Nanobody design against a DUF2794 domain-containing protein

This site on a DUF2794 domain-containing protein from Alphaproteobacteria asks a binder to handle two kinds of chemistry at once. A helical face of leucines, alanines and glycine offers mostly nonpolar surface, while the neighboring strands and loops mix aromatic, acidic and basic side chains. A binder has to cover the first without leaving the polar groups of the second buried and unpaired.

Target sequence: MSQVSNPKKSRRPLYFTRSELGLILAAYSARVAAGEWRDYALDHLTGSAAFSIFRHTHETPVYVIEKQQRHHKERPQFILRDNKRVLCKATMVQDVINHFDKLPRLISG

Starting nanobody (VHH) sequence: QVQLVESGGGLVQAGGSLRLSCAASGLTGEVLDMGWFRQAPGKEREFVAAIFLGEIIVYADSVKGRFTISRDNSKNTQYLQMNSLKPEDTAVYYCAARGLRPSGGLRTEVYWGQGTQVTVSS

In silico complex, binder last:
């Protein structure tokens, strides 16, 4: 059983579960034009996982869906944000996805 | 050189079925996602179905329950079984694949097939 809780020590990367990622990919695919497939990135970092959505394959993501777990004993939280603002925070990924489904449609351009 | 070749398109009556195939060749890296998109005249290309990360199957809402995506044992060929076809399914269907760049890093590349026409008449 691994020790977590020391803020100075590295923890293992956090991952989306298969079910969580499937729901995110379904929502992403339904909202973006087909030609923007290469405009997402998936990152697994200490204490967080991120699905980043890009309008163009260059600078800043338009939206990010995050899974965060500050301590290994806490339940993960899911966050939808744009640039620097949190748009939605929930304990179930579906609630973040429901909010995401209401956002303006992504288009190439 | 990666090539994706679609086949199986054609003309079919509403309510009928078609099976599309996509054969991939020239792969030098891991293929992360593989799937199908379609574009009807005067419309934007839209997502149809894909197998993401080799295991996660996703369908567009408009085709759920009617279309089934699968792949062969070699994983070089992917299939789209299209049942209960409607005139609204008329489009050019494109196979697409996303994989990591051969030079490494986290950047991916998307490869597209040339498309196969599906026409559903009433």
């Amino acid at each position: 059983m691994s020790q977590v809780s020391n803020p100075k020590k590295s923890r293992r990367p956090l991952y989306f579960t298969r079910s969580e990622l499937g729901l995110i990919l379904a929502a992403y695919s339904a909202r973006v034009a087909a030609g923007e497939w290469r405009d997402y990135a998936l990152d697994h970092l200490t204490g967080s996982a991120a699905f980043s959505i890009f309008r163009h394959t260059h600078e800043t993501p338009v939206y990010v869906i995050e899974k965060q777990q500050r301590h290994h004993k806490e339940r993960p939280q899911f966050i939808l944000r744009d640039n620097k603002r949190v748009l939605c925070k929930a304990t179930m990924v579906q609630d973040v996805i429901n909010h995401f489904d209401k956002l303006p449609r992504l288009i190439s351009g | 050189q990666v090539q994706l070749v679609e086949s199986g398109g054609g003309l079919v009556q509403a309510g009928g079925s078609l099976r599309l195939s996509c054969a991939a060749s020239g792969l030098t890296g891991e293929v992360l996602d593989m799937g199908w998109f379609r574009q009807a005249p005067g419309k934007e290309r839209e997502f149809v179905a894909a197998i993401f990360l080799g295991e996660i199957i996703v369908y567009a809402d408009s085709v759920k329950g009617r279309f089934t995506i699968s792949r062969d044992n070699s994983k070089n060929t992917q299939y789209l079984q299209m049942n209960s076809l409607k005139p609204e399914d008329t489009a050019v269907y494109y196979c697409a694949a996303r994989g990591l760049r051969p030079s490494g890093g986290l950047r991916t590349e998307v490869y597209w097939g040339q498309g196969t026409q599906v026409t559903v008449s009433s």

Residues are numbered sequentially along each chain, not by an antibody scheme. All structures and outcomes here are computed predictions about the interface, not measurements. Each mutant is built on the best design so far, called the template, and is compared with it. Changes are always in the binder.

Mutant 1. Gly35 to Ser in CDR1, Phe52 to Trp in CDR2 and Ala97 to Gly in CDR3 are made together. Phe52 lies against target Leu25 and Trp37, while Gly35 and Ala97 only graze that tryptophan. The mutant's predicted binding falls far short of the template's, and the starting design is kept. No reliable pose emerges, so there are no new contacts to read. All three changes alter side-chain volume around target Trp37, which could spoil the fit, but none can be singled out.

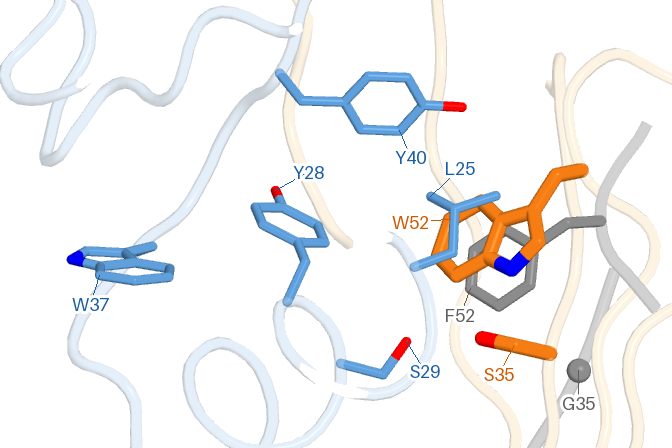
Phe52 to Trp and Gly35 to Ser near target Leu25, Trp37 and Tyr40, with old side chains in gray, new ones in orange and target residues in blue. In every panel, a dashed line is a polar contact in that particular model; the description keeps to bonds found in a majority of the models.

Mutant 2. Ile56 to Glu changes a CDR2 residue that rests on Leu21 of the target helix. This likely disfavors complex formation by a wide margin, and the isoleucine stays. The mutant cannot be placed on the target with confidence. A carboxylate is costly to strip of water and a poor partner for leucine, and the nearby target Arg18 apparently does not compensate.

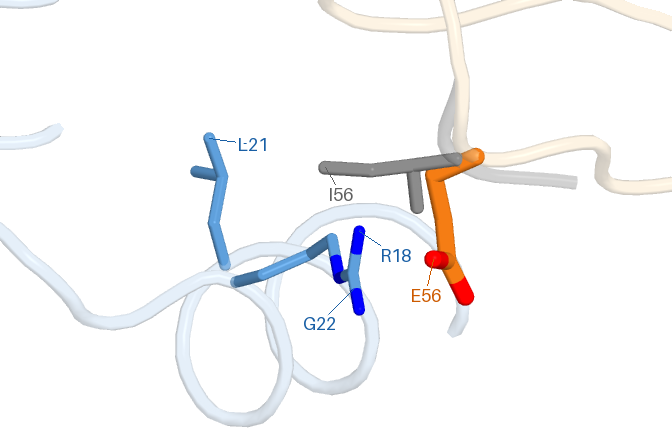
Ile56 to Glu, with target Arg18, Leu21 and Gly22.

Mutant 3. Arg101 to Leu changes a CDR3 residue that has no persistent contact with the target. Owing to this change, the complex is predicted to strengthen, and the mutant becomes the template. The leucine makes no lasting contact either, so direct interactions do not explain the gain. An effect on loop shape or overall charge is possible.

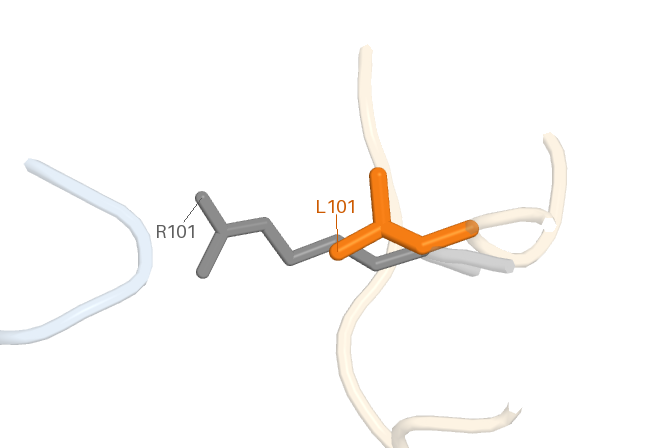
Arg101 to Leu, with the old binder laid onto the new pose and no target residue near enough to draw.

Mutant 4. Thr108 to Leu, in CDR3, replaces a residue that hydrogen bonds to target Asp39. The mutant's affinity probably sinks below the template's, and the change is dropped. The binder adopts a different pose, in which Leu108 packs against target Leu42 and pairs with it backbone to backbone. The bulkier, nonpolar side chain may be unable to stay beside Asp39, and the new arrangement seems a poor exchange.

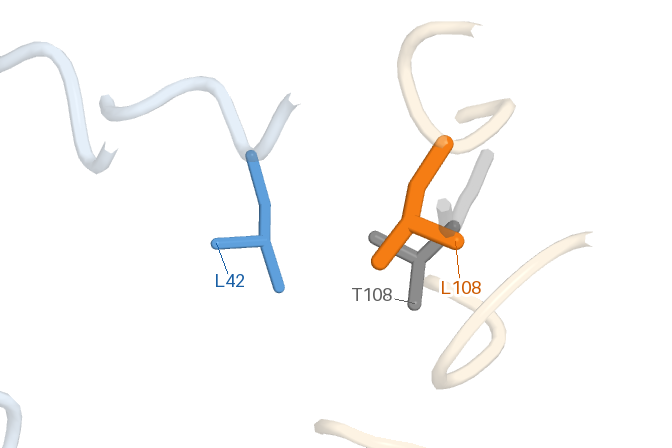
Thr108 to Leu beside target Leu42, with the old binder laid onto the new pose.

Mutant 5. Phe52 to Tyr adds a hydroxyl to the CDR2 ring that sits on target Leu25. Predicted affinity is about the same as the template's, which keeps its phenylalanine. Tyr52 holds on to Leu25, also reaches target Tyr28 and Tyr40, and hydrogen bonds to target Ser29. The extra contacts bring no clear advantage, perhaps because the new bond only repays the cost of taking the hydroxyl out of water.

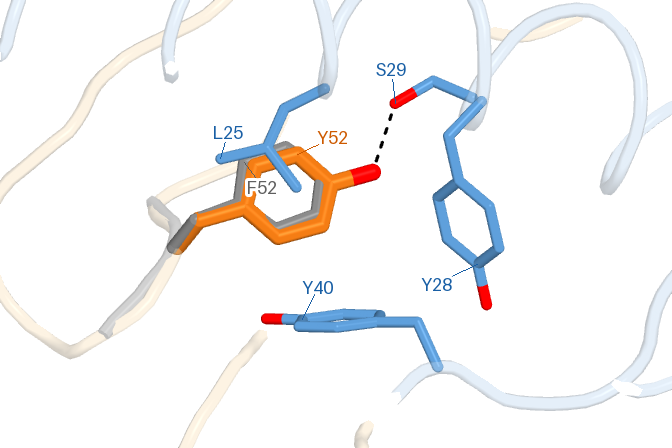
Phe52 to Tyr among target Leu25, Tyr28, Ser29 and Tyr40.

Mutant 6. Leu53 to Ile changes a CDR2 residue that brushes target Tyr40 and Leu42. The change is predicted to be unfavorable for binding and is not kept. The pose differs, with Ile53 now against target Arg18. Since the two side chains are alike in size and polarity, shape is the likely cause: isoleucine branches next to the backbone and may not suit this loop.

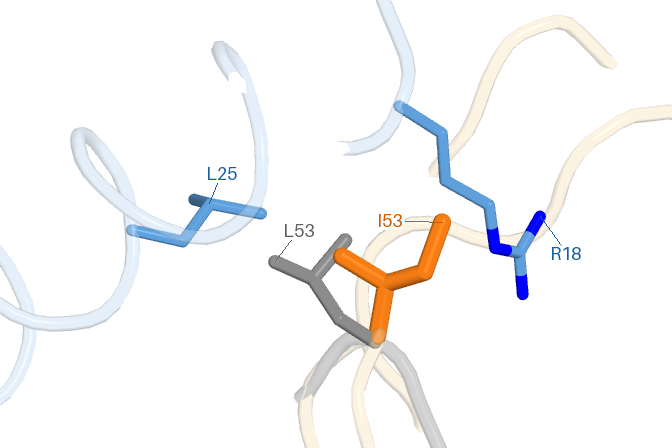
Leu53 to Ile near target Arg18 and Leu25, with the old binder laid onto the new pose.

Mutant 7. Phe52 to Ile and Leu53 to Val in CDR2 are combined with Arg98 to Thr in CDR3. Phe52 covers target Leu25, Leu53 lightly touches target Tyr40 and Leu42, and Arg98 both packs against and hydrogen bonds to Tyr40. In the prediction, this mutant greatly underperforms the template and is set aside. It has no dependable pose. Smaller, beta-branched residues may fail to reach Leu25 and Tyr40, though their separate effects are unknown.

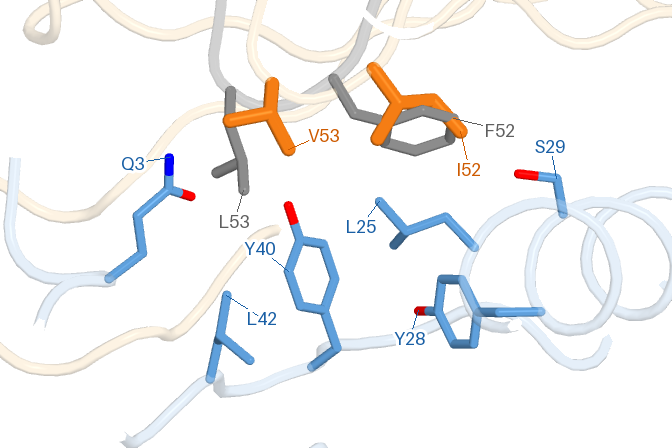
Phe52 to Ile and Leu53 to Val, with target Leu25, Tyr28, Tyr40 and Leu42.

Mutant 8. The changes are Phe52 to Trp and Glu55 to Gln in CDR2, and Arg107 to Trp in CDR3. Phe52 contacts target Leu25, and Glu55 forms a salt bridge and a backbone hydrogen bond with target Arg18. Arg107 lies on target Phe54 and hydrogen bonds to the backbone of target Glu59. The set likely disfavors complex formation, so the template stands. Trp52 spreads over target Leu25, Tyr28, Ser29 and Tyr40. Gln55 keeps the backbone bond but loses the salt bridge, and Trp107 packs against and hydrogen bonds to target His58. Binder Arg45 also gains a bond to the backbone of target Ala33. Losing the two charged side chains may outweigh these additions, but no change is tested alone.

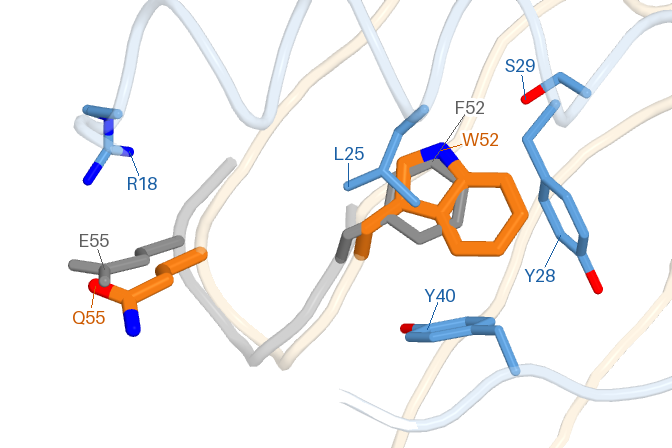
Phe52 to Trp and Glu55 to Gln, with target Arg18, Leu25, Tyr28, Ser29 and Tyr40.

Mutant 9. Val110 to Leu lengthens a CDR3 residue that just reaches target Arg38. With this change, the modelled complex strengthens greatly, and the mutant becomes the template. Leu110 makes only light contact with target Val32 and Arg38, but framework Arg45 now packs against target Ala33 and hydrogen bonds to its backbone. The leucine may help seat the framework on this part of the helix. The Arg45 bond also appears in mutant 8, so it is unlikely to be the whole explanation.

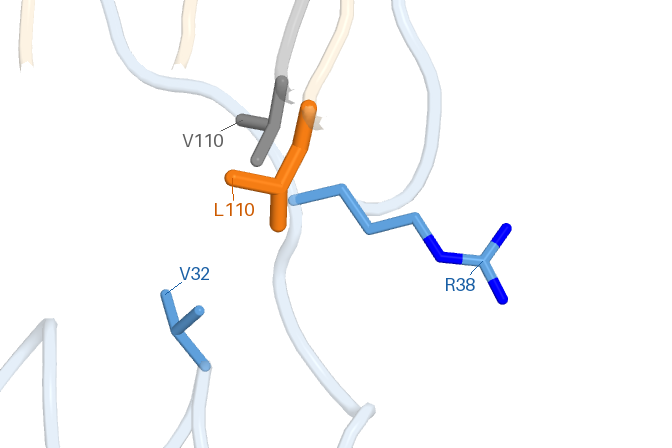
Val110 to Leu, with target Val32 and Arg38.

Mutant 10. Arg107 to Asn shortens a CDR3 residue that, in this template, lies along target loop residues Thr57 and His58. Affinity probably drops far below the template's, and the arginine is retained. Asn107 holds no stable contact, and the pose shifts. The position seems to need arginine's reach, and possibly its charged head group, to engage this side of the site.

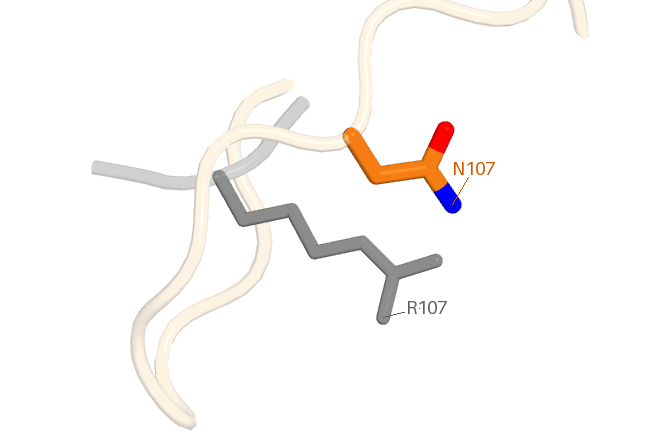
Arg107 to Asn, with the old binder laid onto the new pose and no target residue near enough to draw.

Mutant 11. Gly29 to Ser changes a CDR1 position with no regular target contact. Predicted affinity stays roughly level, and the template is unchanged. The serine does not engage the target either, which suggests that the loop simply has room for a small polar side chain.

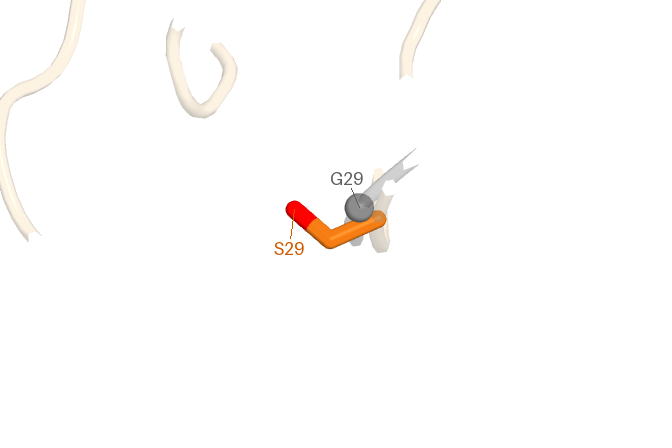
Gly29 to Ser, with no target residue near enough to draw.

Mutant 12. Ile56 to Val and Val58 to Gln in CDR2 accompany Arg107 to Leu in CDR3. Ile56 rests on target Leu21 and Leu25, Val58 on target Ala26, and Arg107 on target Thr57 and His58. The combination is computed to be strongly unfavorable for binding and is discarded. Val56 only skims target Arg18, Gly22 and Leu25, Gln58 lies on target Gly22 and Ala26, and Leu107 keeps His58 but not Thr57. Binder Phe52 also loses its packing on target Tyr40. Looser packing on both the helix and the loop probably contributes, in unknown shares.

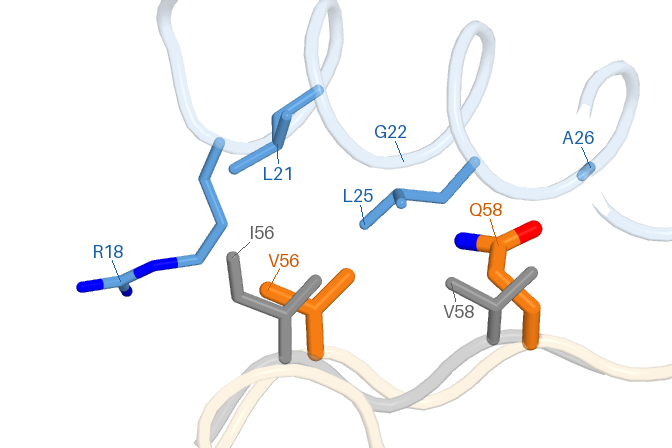
Val58 to Gln and Ile56 to Val, with target Arg18, Leu21, Gly22, Leu25 and Ala26.

Mutant 13. Asp33 to Val in CDR1, Val58 to Met in CDR2 and Arg107 to Lys in CDR3 are made together. Asp33 packs against and hydrogen bonds to target Tyr40, Val58 meets target Ala26, and Arg107 meets target Thr57 and His58. Predicted binding is much poorer than the template's, and none of the changes is kept. No trustworthy pose is found. Valine cannot replace the aspartate's hydrogen bond, methionine may crowd the helix, and lysine lacks arginine's flat head group. Any of these could be responsible.

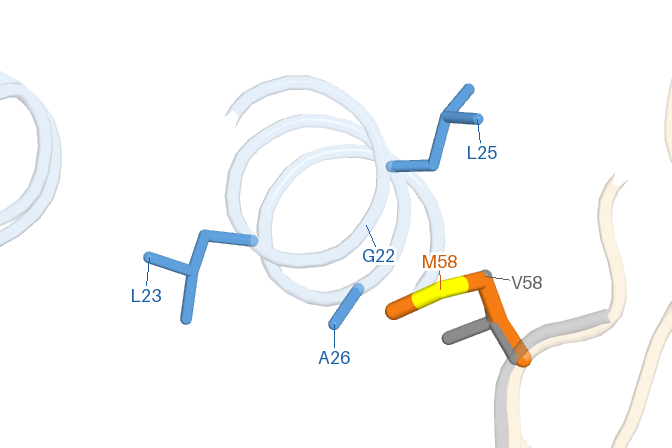
Val58 to Met near target Gly22, Leu25 and Ala26, with the mutant laid onto the earlier design's pose.

Mutant 14. Val58 to Asn puts an amide where CDR2 packs against target Ala26. This likely disfavors complex formation, and the valine stays. Asn58 hydrogen bonds to the backbone of target Gly22 but gives up the Ala26 contact. A compact nonpolar side chain seems worth more here than a bond to a helix backbone that probably has partners already.

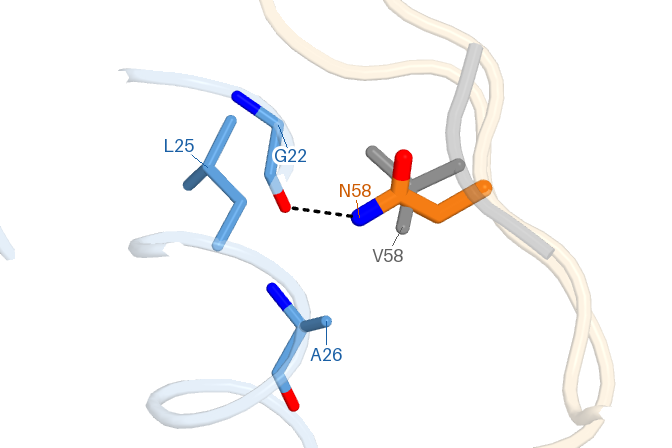
Val58 to Asn, with target Gly22, Leu25 and Ala26.

Mutant 15. Gly99 to Val, Leu106 to Gly and Thr108 to Gly all fall in CDR3. Gly99 and Leu106 have no sustained target contact, while Thr108 hydrogen bonds to target Asp39 and, through its backbone, to target Thr57. Together the changes are expected to strengthen the complex, and all three enter the template. Val99 remains out of contact, Gly106 grazes target Tyr40, and the Gly108 backbone bonds to Asp39. Binder Arg98 now packs on Asp39, and binder Arg107 forms a salt bridge with it and packs on target Ala41. The contacts of Arg107 with target His58 and of binder Phe52 with Tyr40 are lost. The glycines may let the loop settle around Asp39, whereas the bulky leucine at position 108 in mutant 4 moves away from it. The credit still belongs to the set.

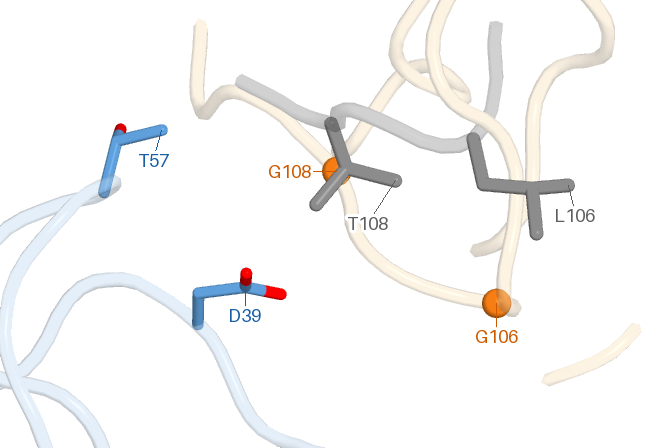
Thr108 to Gly and Leu106 to Gly, with target Asp39 and Thr57.

Mutant 16. Asp33 to Ser in CDR1 joins Phe52 to Tyr and Val58 to Lys in CDR2. Asp33 hydrogen bonds to and packs against target Tyr40, Phe52 lies on target Leu25, and Val58 on target Ala26. The mutant's affinity probably sinks far below the template's, and the template is kept. Its pose is too uncertain to interpret. Tyr52 alone is tolerated on an earlier template, so suspicion falls more on the shorter Ser33 and on a charged lysine facing the nonpolar helix.

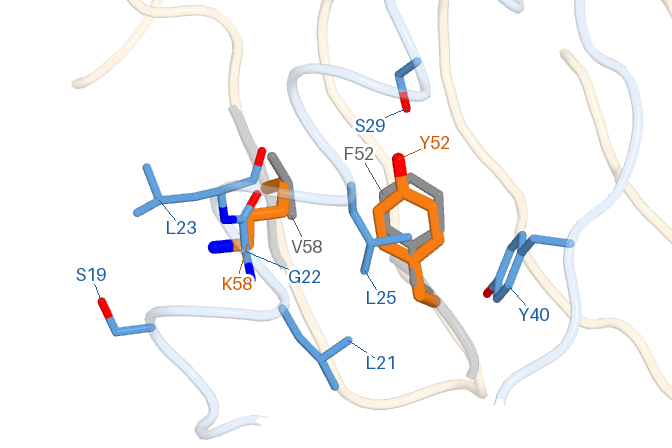
Phe52 to Tyr and Val58 to Lys near target Gly22, Leu25, Ser29 and Tyr40, with the mutant laid onto the earlier design's pose.

The best design is mutant 15, which has a confidently modelled interface and is predicted to bind far better than the start. It carries Arg101 to Leu, Val110 to Leu, Gly99 to Val, Leu106 to Gly and Thr108 to Gly, all in CDR3.

Final sequence: QVQLVESGGGLVQAGGSLRLSCAASGLTGEVLDMGWFRQAPGKEREFVAAIFLGEIIVYADSVKGRFTISRDNSKNTQYLQMNSLKPEDTAVYYCAARVLLPSGGGRGELYWGQGTQVTVSS

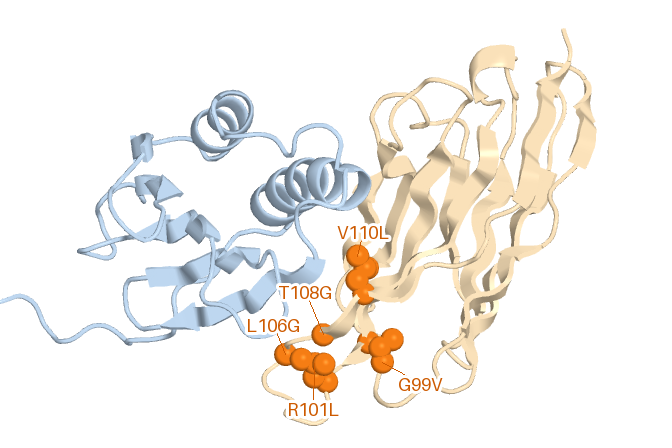
The whole final complex, with the target in pale blue, the binder in pale orange and side chains that differ from the start as orange spheres.

On the target helix, the predictions favor nonpolar cover from CDR2: Ile56 on Leu21 and Leu25, an aromatic residue at 52 (Phe or Tyr) on Leu25, and a compact Val58 on Ala26. Further along, framework Phe47, Phe37, Arg45 and Trp112 meet target Ser29, Val32 and Ala33, and leucine is preferred to valine at nearby binder position 110. At the edges of the site, binder Glu55 bonds to target Arg18 through its backbone, and binder Glu44 pairs with target Arg105.

On the strand and loop, they favor polar partners. Binder Asp33 and Arg98 hydrogen bond to target Tyr40, and binder Arg98 and Arg107 both form salt bridges with target Asp39. The glycine-rich CDR3 also bonds to Asp39 through the Gly108 backbone, while binder Leu101 now packs on target Thr57. The evidence for Arg107 includes a single change, whereas Asp33 and Arg98 are replaced only in combinations.

The predictions argue against a carboxylate at binder position 56, an amide at 58, isoleucine at 53, leucine at 108 and a short replacement for Arg107. An added hydrogen bond or a wider contact is not enough by itself, so judge each change by what the rest of the interface keeps.